Nanobody design against a Methylocystaceae gene transfer agent family protein

A methionine on a loop just past a helix is the landmark of this site on the target, a gene transfer agent family protein from Methylocystaceae. The binder is a nanobody. All structures and binding changes here come from a computer model judging predicted interfaces, and none is measured.

Target sequence: MPQTCIHADLAGRRRKFELRLGEIGELERLCNAGIGAIYMRLVSMQWRNDDIRETIRLGLMGGGASEPDATMVVMRYIDPEPKGRHLALAASILSACIEGAPEGNAEGEGPKSDASETSPPSTKSAAPSA

Starting nanobody: QVQLQESGGGLVQAGGSLRLSCAASGRTDGIYSVGWFRQAPGTEREFVAAILWSTEETYYADSVKGRFTISIDKAKNTVYLQMNSLKPEDTAVYYCAALASDRSGLFPFYWGQGTQVTVSS

Folding the sequences together gives this model.
Amino acid sequence: MPQTCIHADLAGRRRKFELRLGEIGELERLCNAGIGAIYMRLVSMQWRNDDIRETIRLGLMGGGASEPDATMVVMRYIDPEPKGRHLALAASILSACIEGAPEGNAEGEGPKSDASETSPPSTKSAAPSA
Amino acid sequence: QVQLQESGGGLVQAGGSLRLSCAASGRTDGIYSVGWFRQAPGTEREFVAAILWSTEETYYADSVKGRFTISIDKAKNTVYLQMNSLKPEDTAVYYCAALASDRSGLFPFYWGQGTQVTVSS
Repeated sequence: MPQTCIHADLAGRRRKFELRLGEIGELERLCNAGIGAIYMRLVSMQWRNDDIRETIRLGLMGGGASEPDATMVVMRYIDPEPKGRHLALAASILSACIEGAPEGNAEGEGPKSDASETSPPSTKSAAPSA
Repeated sequence: QVQLQESGGGLVQAGGSLRLSCAASGRTDGIYSVGWFRQAPGTEREFVAAILWSTEETYYADSVKGRFTISIDKAKNTVYLQMNSLKPEDTAVYYCAALASDRSGLFPFYWGQGTQVTVSS
């Protein structure tokens, strides 16, 4: 059965991410776009910084983190890094919300090979639609 | 799981043209999009163009609009970048990248090895 949450490693901890109705509304407001459009920007490599940052922050909140804790996680572990490094996580959170997560969305207790050897480029990949 | 191989780079005079190819192999059924990025010495990698696998919708950086065209041949699992009206500032290593889902529902990026494009003035 599809789920609307995922579990994934972020900064060495396995965390729950979910966008519930309230998080969806706030994400759309912050990114000035519907979640379908935000998702399309992510998967077409046209992300804006807030498409990644706010999806992860609000995903943490929907997964049970308090707003101050989610903000601290993003400030400590997302904001100092090129946002393209977190594209996969952001796309996964939105995909679960929009399409449902496939079976095994929580497999792997440790981090998958998302270490720097497969990282996206350090360029922040400007939104080319601009 | 997805392997990408670029080809078609080389040396060309300003105003000239080149066509880059990015051949995808492995588990290609999960690819959502393929893009081209480039990196000149001493700079960060920058986005060039992208194409959605299923709808073939295209996206371009402002610096290349009207000069570059991205396209796909799904039967060959190959994405092309046609580069026309080349300028010396287009000189860079060009990388293709694929955003693809895996069995766990995550969307890793897969990168090719890069191909050098050099535009002489």

Both chains are numbered sequentially, without antibody numbering. At the start, the binder's Phe37, Ala50 and Phe109 surround that methionine, target Met45, while CDR3 lies against the helix bearing target Leu87, Ala91 and Ser95. Each step makes substitutions in the baseline, the best design so far.

With Ala50Pro/Gly105Asp installed, the nanobody is predicted to be an inferior binder. Ala50 in CDR2 rests on target Met45, and Gly105 in CDR3 grazes target Ser92 and Pro102. The variant has no reliable pose. Proline may distort the strand, or aspartate may crowd a tight turn.

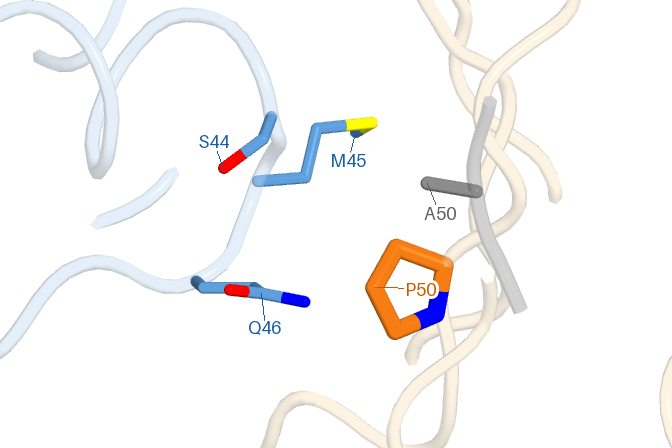
Ala50Pro near target Ser44, Met45 and Gln46, with the old side chain gray, the new one orange and target residues blue. Each close-up shows one of several predicted models, with close polar atoms joined by dashes; a bond that most other predictions lack is treated as absent in the text.

The Asp102Thr mutant should bind about as well as the baseline, which stays. Neither side chain keeps a steady hold on the target from this CDR3 position. The pose shifts and binder Ser104 gains a backbone hydrogen bond to target Asn105, without evident benefit.

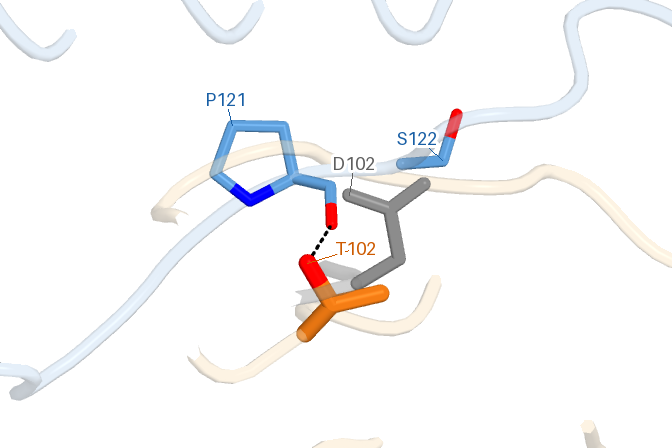
Asp102Thr near target Pro121 and Ser122, with the old binder laid onto the new pose.

Ala98Phe/Arg103Leu against the baseline: the predicted advantage goes to the baseline. These CDR3 residues originally just brush target Met45 and Pro102, respectively, and the variant cannot be placed confidently. A phenyl ring may be too large beside Met45, though the two substitutions are not separated.

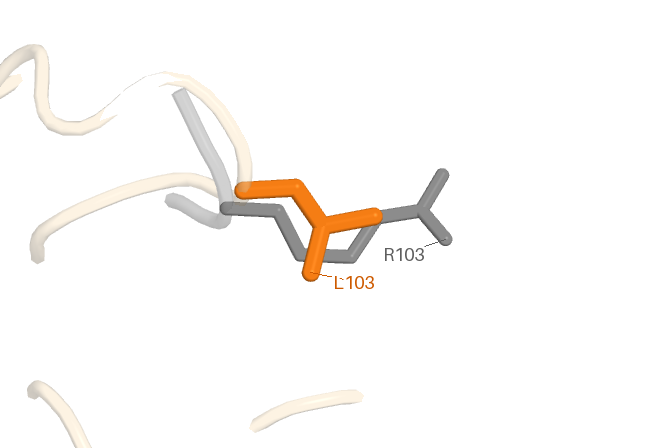
Arg103Leu, with no target residue close enough to draw.

Between the baseline and the Phe107Trp variant, neither is computed to be the better binder. Phe107 in CDR3 lies on target Ala91 and Ser95. In a shifted pose, tryptophan keeps Ala91, reaches Val43 and makes a backbone hydrogen bond to Ser92, while binder Phe47 meets target Met45. Either ring seems to suit this surface, and phenylalanine stays.

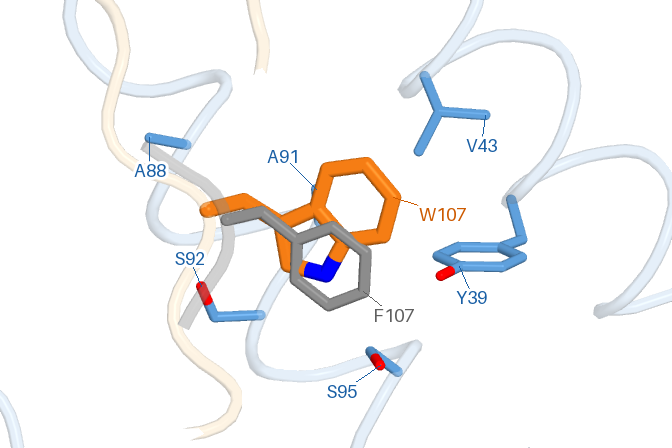
Phe107Trp among target Tyr39, Val43, Ala88, Ala91, Ser92 and Ser95.

Ser33Gly worsens predicted affinity. Ser33 in CDR1 hydrogen-bonds to the backbone of target Val43, and with glycine no dependable pose emerges. Losing the hydroxyl probably removes an anchor, and glycine may also loosen the loop.

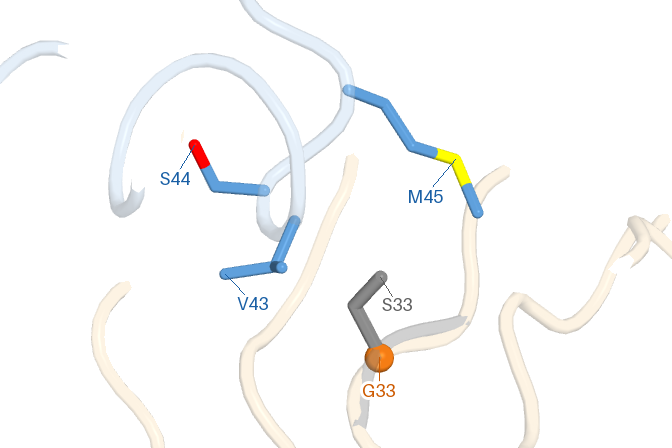
Ser33Gly near target Val43, Ser44 and Met45, with the variant laid onto the earlier pose.

With Arg103Thr/Phe109Leu installed, the nanobody is expected to be a far superior binder, and it becomes the baseline. Threonine, like arginine, only grazes target Pro102. Phe109 presses on target Met45 and Leu87, whereas leucine lightly touches those two, Gly84 and Ala88. The smaller hydrophobe may let CDR3 settle into the shifted pose, but the contacts alone do not explain so large a gain.

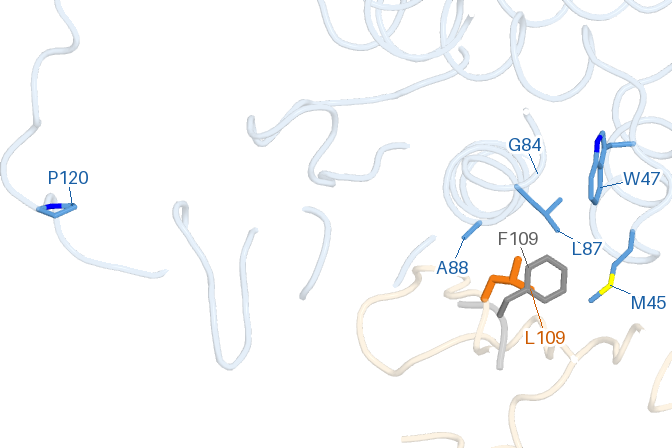
Phe109Leu among target Met45, Trp47, Gly84, Leu87, Ala88 and Pro120.

The Tyr59Pro/Leu109Val mutant should bind far less tightly than the baseline. Tyr59 in CDR2 covers target Ser44 and Gln46, and Leu109 reaches toward Met45 and Leu87. The variant has no trustworthy pose. Proline removes the ring and a backbone NH, and valine shortens the reach, so either could be responsible.

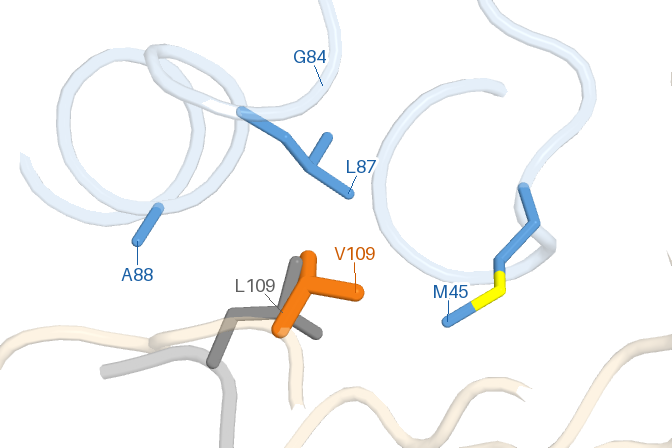
Leu109Val near target Met45, Gly84, Leu87 and Ala88.

Glu56Gly/Ser101Lys against the baseline: a large predicted advantage to the variant, which is carried forward. Position 56 in CDR2 has no steady contact before or after. Ser101 in CDR3 has none either, but in the new pose lysine hydrogen-bonds to target Ser95 and forms a salt bridge with Glu99. That charge pairing is the likelier cause, although Glu56Gly may contribute.

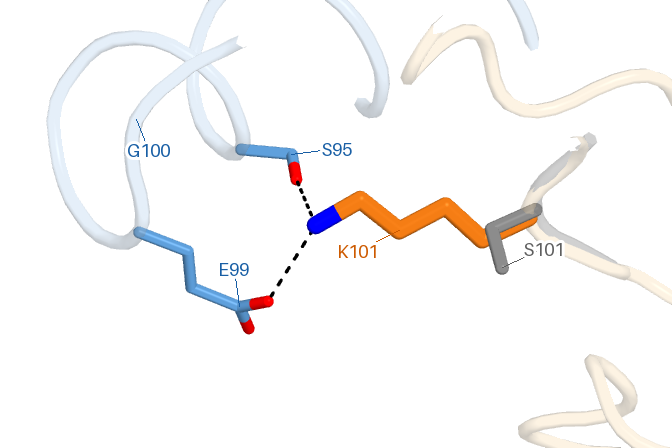
Ser101Lys near target Ser95, Glu99 and Gly100, with the old binder laid onto the new pose.

Of the baseline and the Lys101Asp/Leu109Ser variant, the better predicted binder is the baseline, by far. No convincing pose remains. Aspartate would put a negative charge near target Glu99, in place of the salt bridge, and serine offers a small polar group to nonpolar Met45, Leu87 and Ala88. Both plausibly hurt.

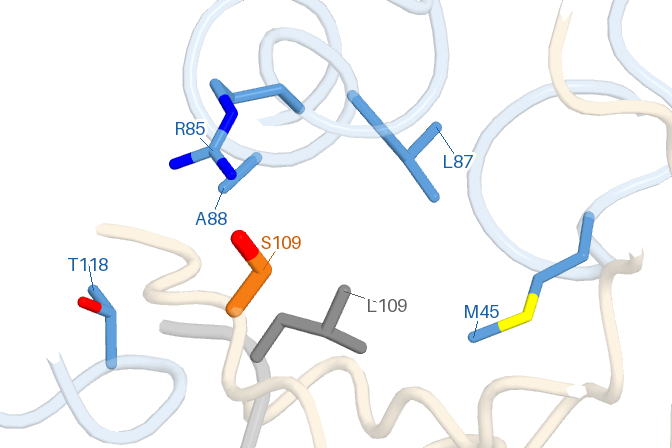
Leu109Ser near target Met45, Arg85, Leu87, Ala88 and Thr118.

Val34Phe/Leu106Met lowers computed affinity. Position 34 in CDR1 skims target Met45 with either side chain. In CDR3, methionine keeps leucine's contact with target Ile6 and adds Ser92. However, the pose moves, parting binder Ala50 from target Met45 and binder Phe107 from target Ser92. The bulkier Phe34 may be disturbing the nanobody's core.

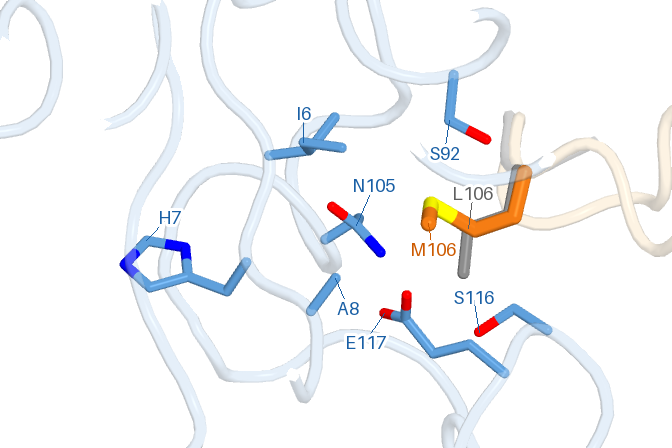
Leu106Met near target Ile6, His7, Ala8, Ser92 and Asn105.

With Tyr59Asn/Leu106Pro installed, the nanobody is modelled as a far inferior binder. Tyr59 lies across target Ser44 and Gln46 and Leu106 against Ile6, but the variant's position is uncertain. Asparagine lacks the broad aromatic face, and proline may bend CDR3 unfavorably.

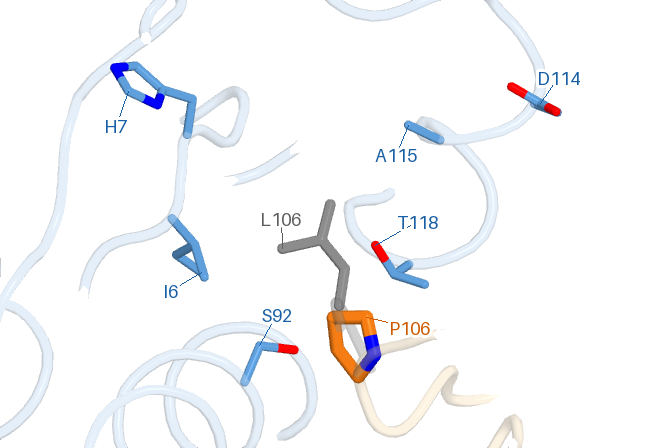
Leu106Pro near target Ile6, His7 and Ser92.

The Lys101Leu/Leu106Glu mutant should bind much more weakly than the baseline. Leucine at 101 loses the bonds to target Ser95 and Glu99 and finds no steady replacement. As the pose shifts, glutamate at 106 leaves target Ile6 for Pro111. A charge pair and a hydrophobic contact disappear together, so their shares are unknown.

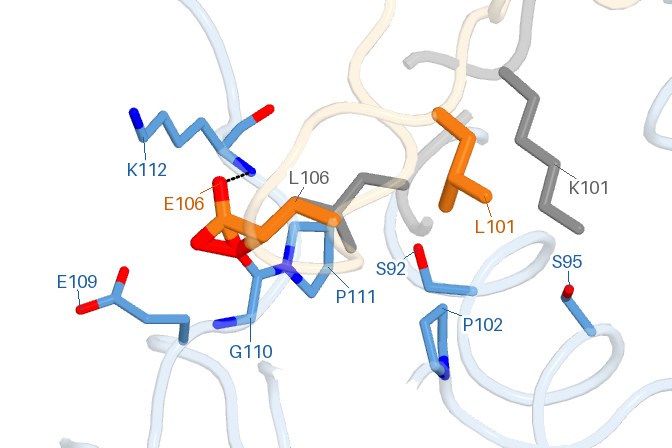
Lys101Leu/Leu106Glu with target Ser92, Ser95, Pro102, Glu109 and Pro111.

Pro108Ala against the baseline: predicted advantage to the variant, which becomes the new baseline. Both residues only brush target Ala88, but the pose adjusts. Binder Leu99 and Phe107 gain contact with Ala88, and Leu106 with Ser92. Binder Tyr32 loses a hydrogen bond to target Glu99, and Phe107 leaves Val43 and its packing against Ser92. Removing proline's constraint perhaps lets CDR3 fit the helix better.

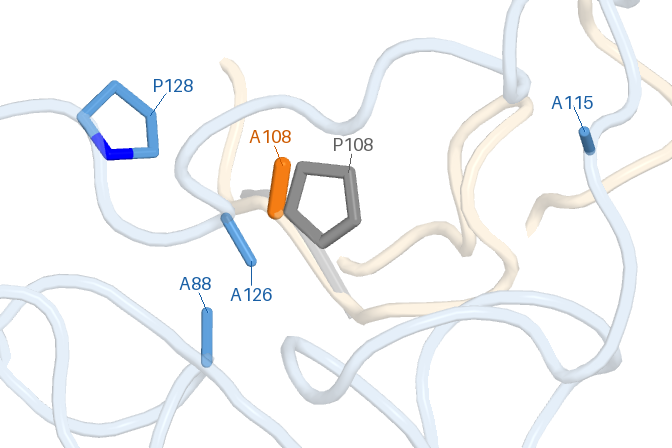
Pro108Ala near target Ala88, Ala115, Ala126 and Pro128.

Of the baseline and the Tyr32Lys/Leu106Ile variant, neither is expected to bind better, so the baseline stands. Tyr32 in CDR1 lightly meets target Tyr39, Val43 and Glu99, and lysine retains only Val43. Isoleucine holds target Ile6 but gives up Ser92 and Asn105, while binder Phe107 regains Ser92 in a shifted pose. Keeping a hydrophobe on Ile6 may be what counts.

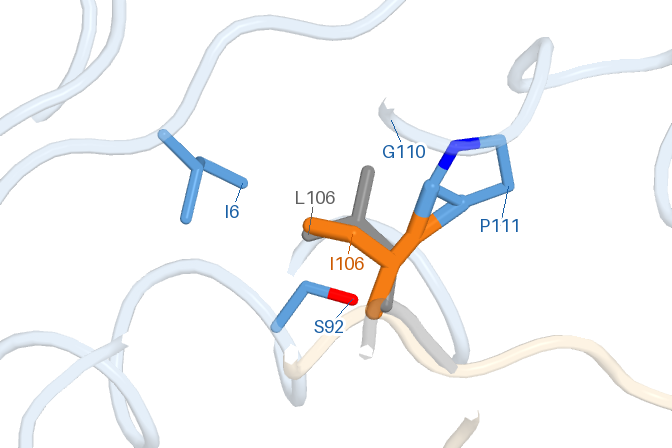
Leu106Ile near target Ile6, Ser92, Gly110 and Pro111, with the old binder laid onto the new pose.

Thr55Ser/Thr103Arg maintains predicted affinity and is not kept. Neither position contacts the target steadily, before or after, though the pose shifts and binder Leu106 picks up target Pro102. Since arginine returns to 103 without apparent cost, Phe109Leu probably drove the earlier gain from Arg103Thr/Phe109Leu.

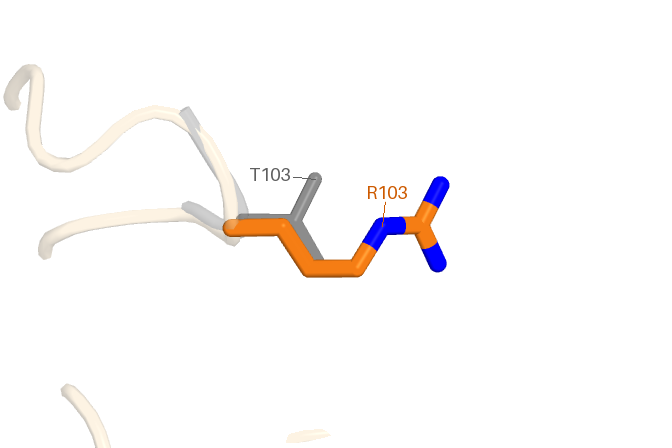
Thr103Arg, with the old binder laid onto the new pose and no target residue close enough to draw.

The best design overall carries Glu56Gly/Ser101Lys/Arg103Thr/Pro108Ala/Phe109Leu. It has a confidently modelled interface and is predicted to bind far better than the starting nanobody.

Final nanobody: QVQLQESGGGLVQAGGSLRLSCAASGRTDGIYSVGWFRQAPGTEREFVAAILWSTGETYYADSVKGRFTISIDKAKNTVYLQMNSLKPEDTAVYYCAALAKDTSGLFALYWGQGTQVTVSS

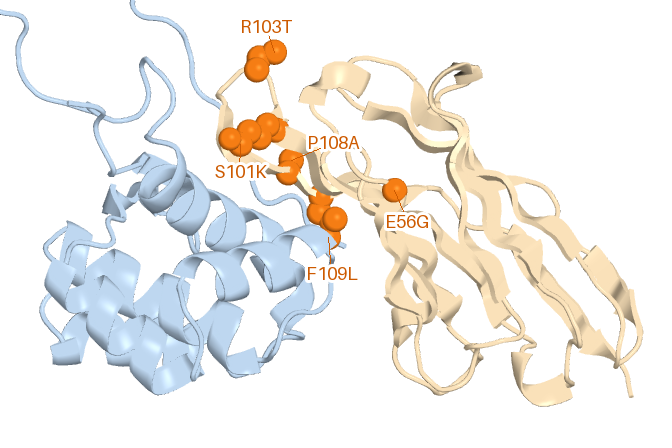
The whole final complex, with the target pale blue, the binder pale orange and side chains that differ from the start as orange spheres.

The predictions favor a binder that encloses target Met45 and its neighbors, using Phe37, a small Ala50, Leu52 and an aromatic Tyr59, with Ser33 bonding to the backbone of target Val43. In CDR3 they favor hydrophobes: Leu99 and Leu109 on target Leu87, an aromatic ring at 107 over Ala91, and leucine or isoleucine at 106 against Ile6. Alanine is preferred to proline at 108, and lysine at 101 supplies a positive charge for target Glu99. Binder positions 55, 102 and 103 appear tolerant.

The predictions disfavor glycine at binder position 33. On the weaker evidence of paired substitutions, they also disfavor bulky rings at 34 or 98, proline at 50, 59 or 106, loss of Tyr59 or Lys101, acidic residues at 101, 105 or 106, and a side chain smaller than leucine at 109.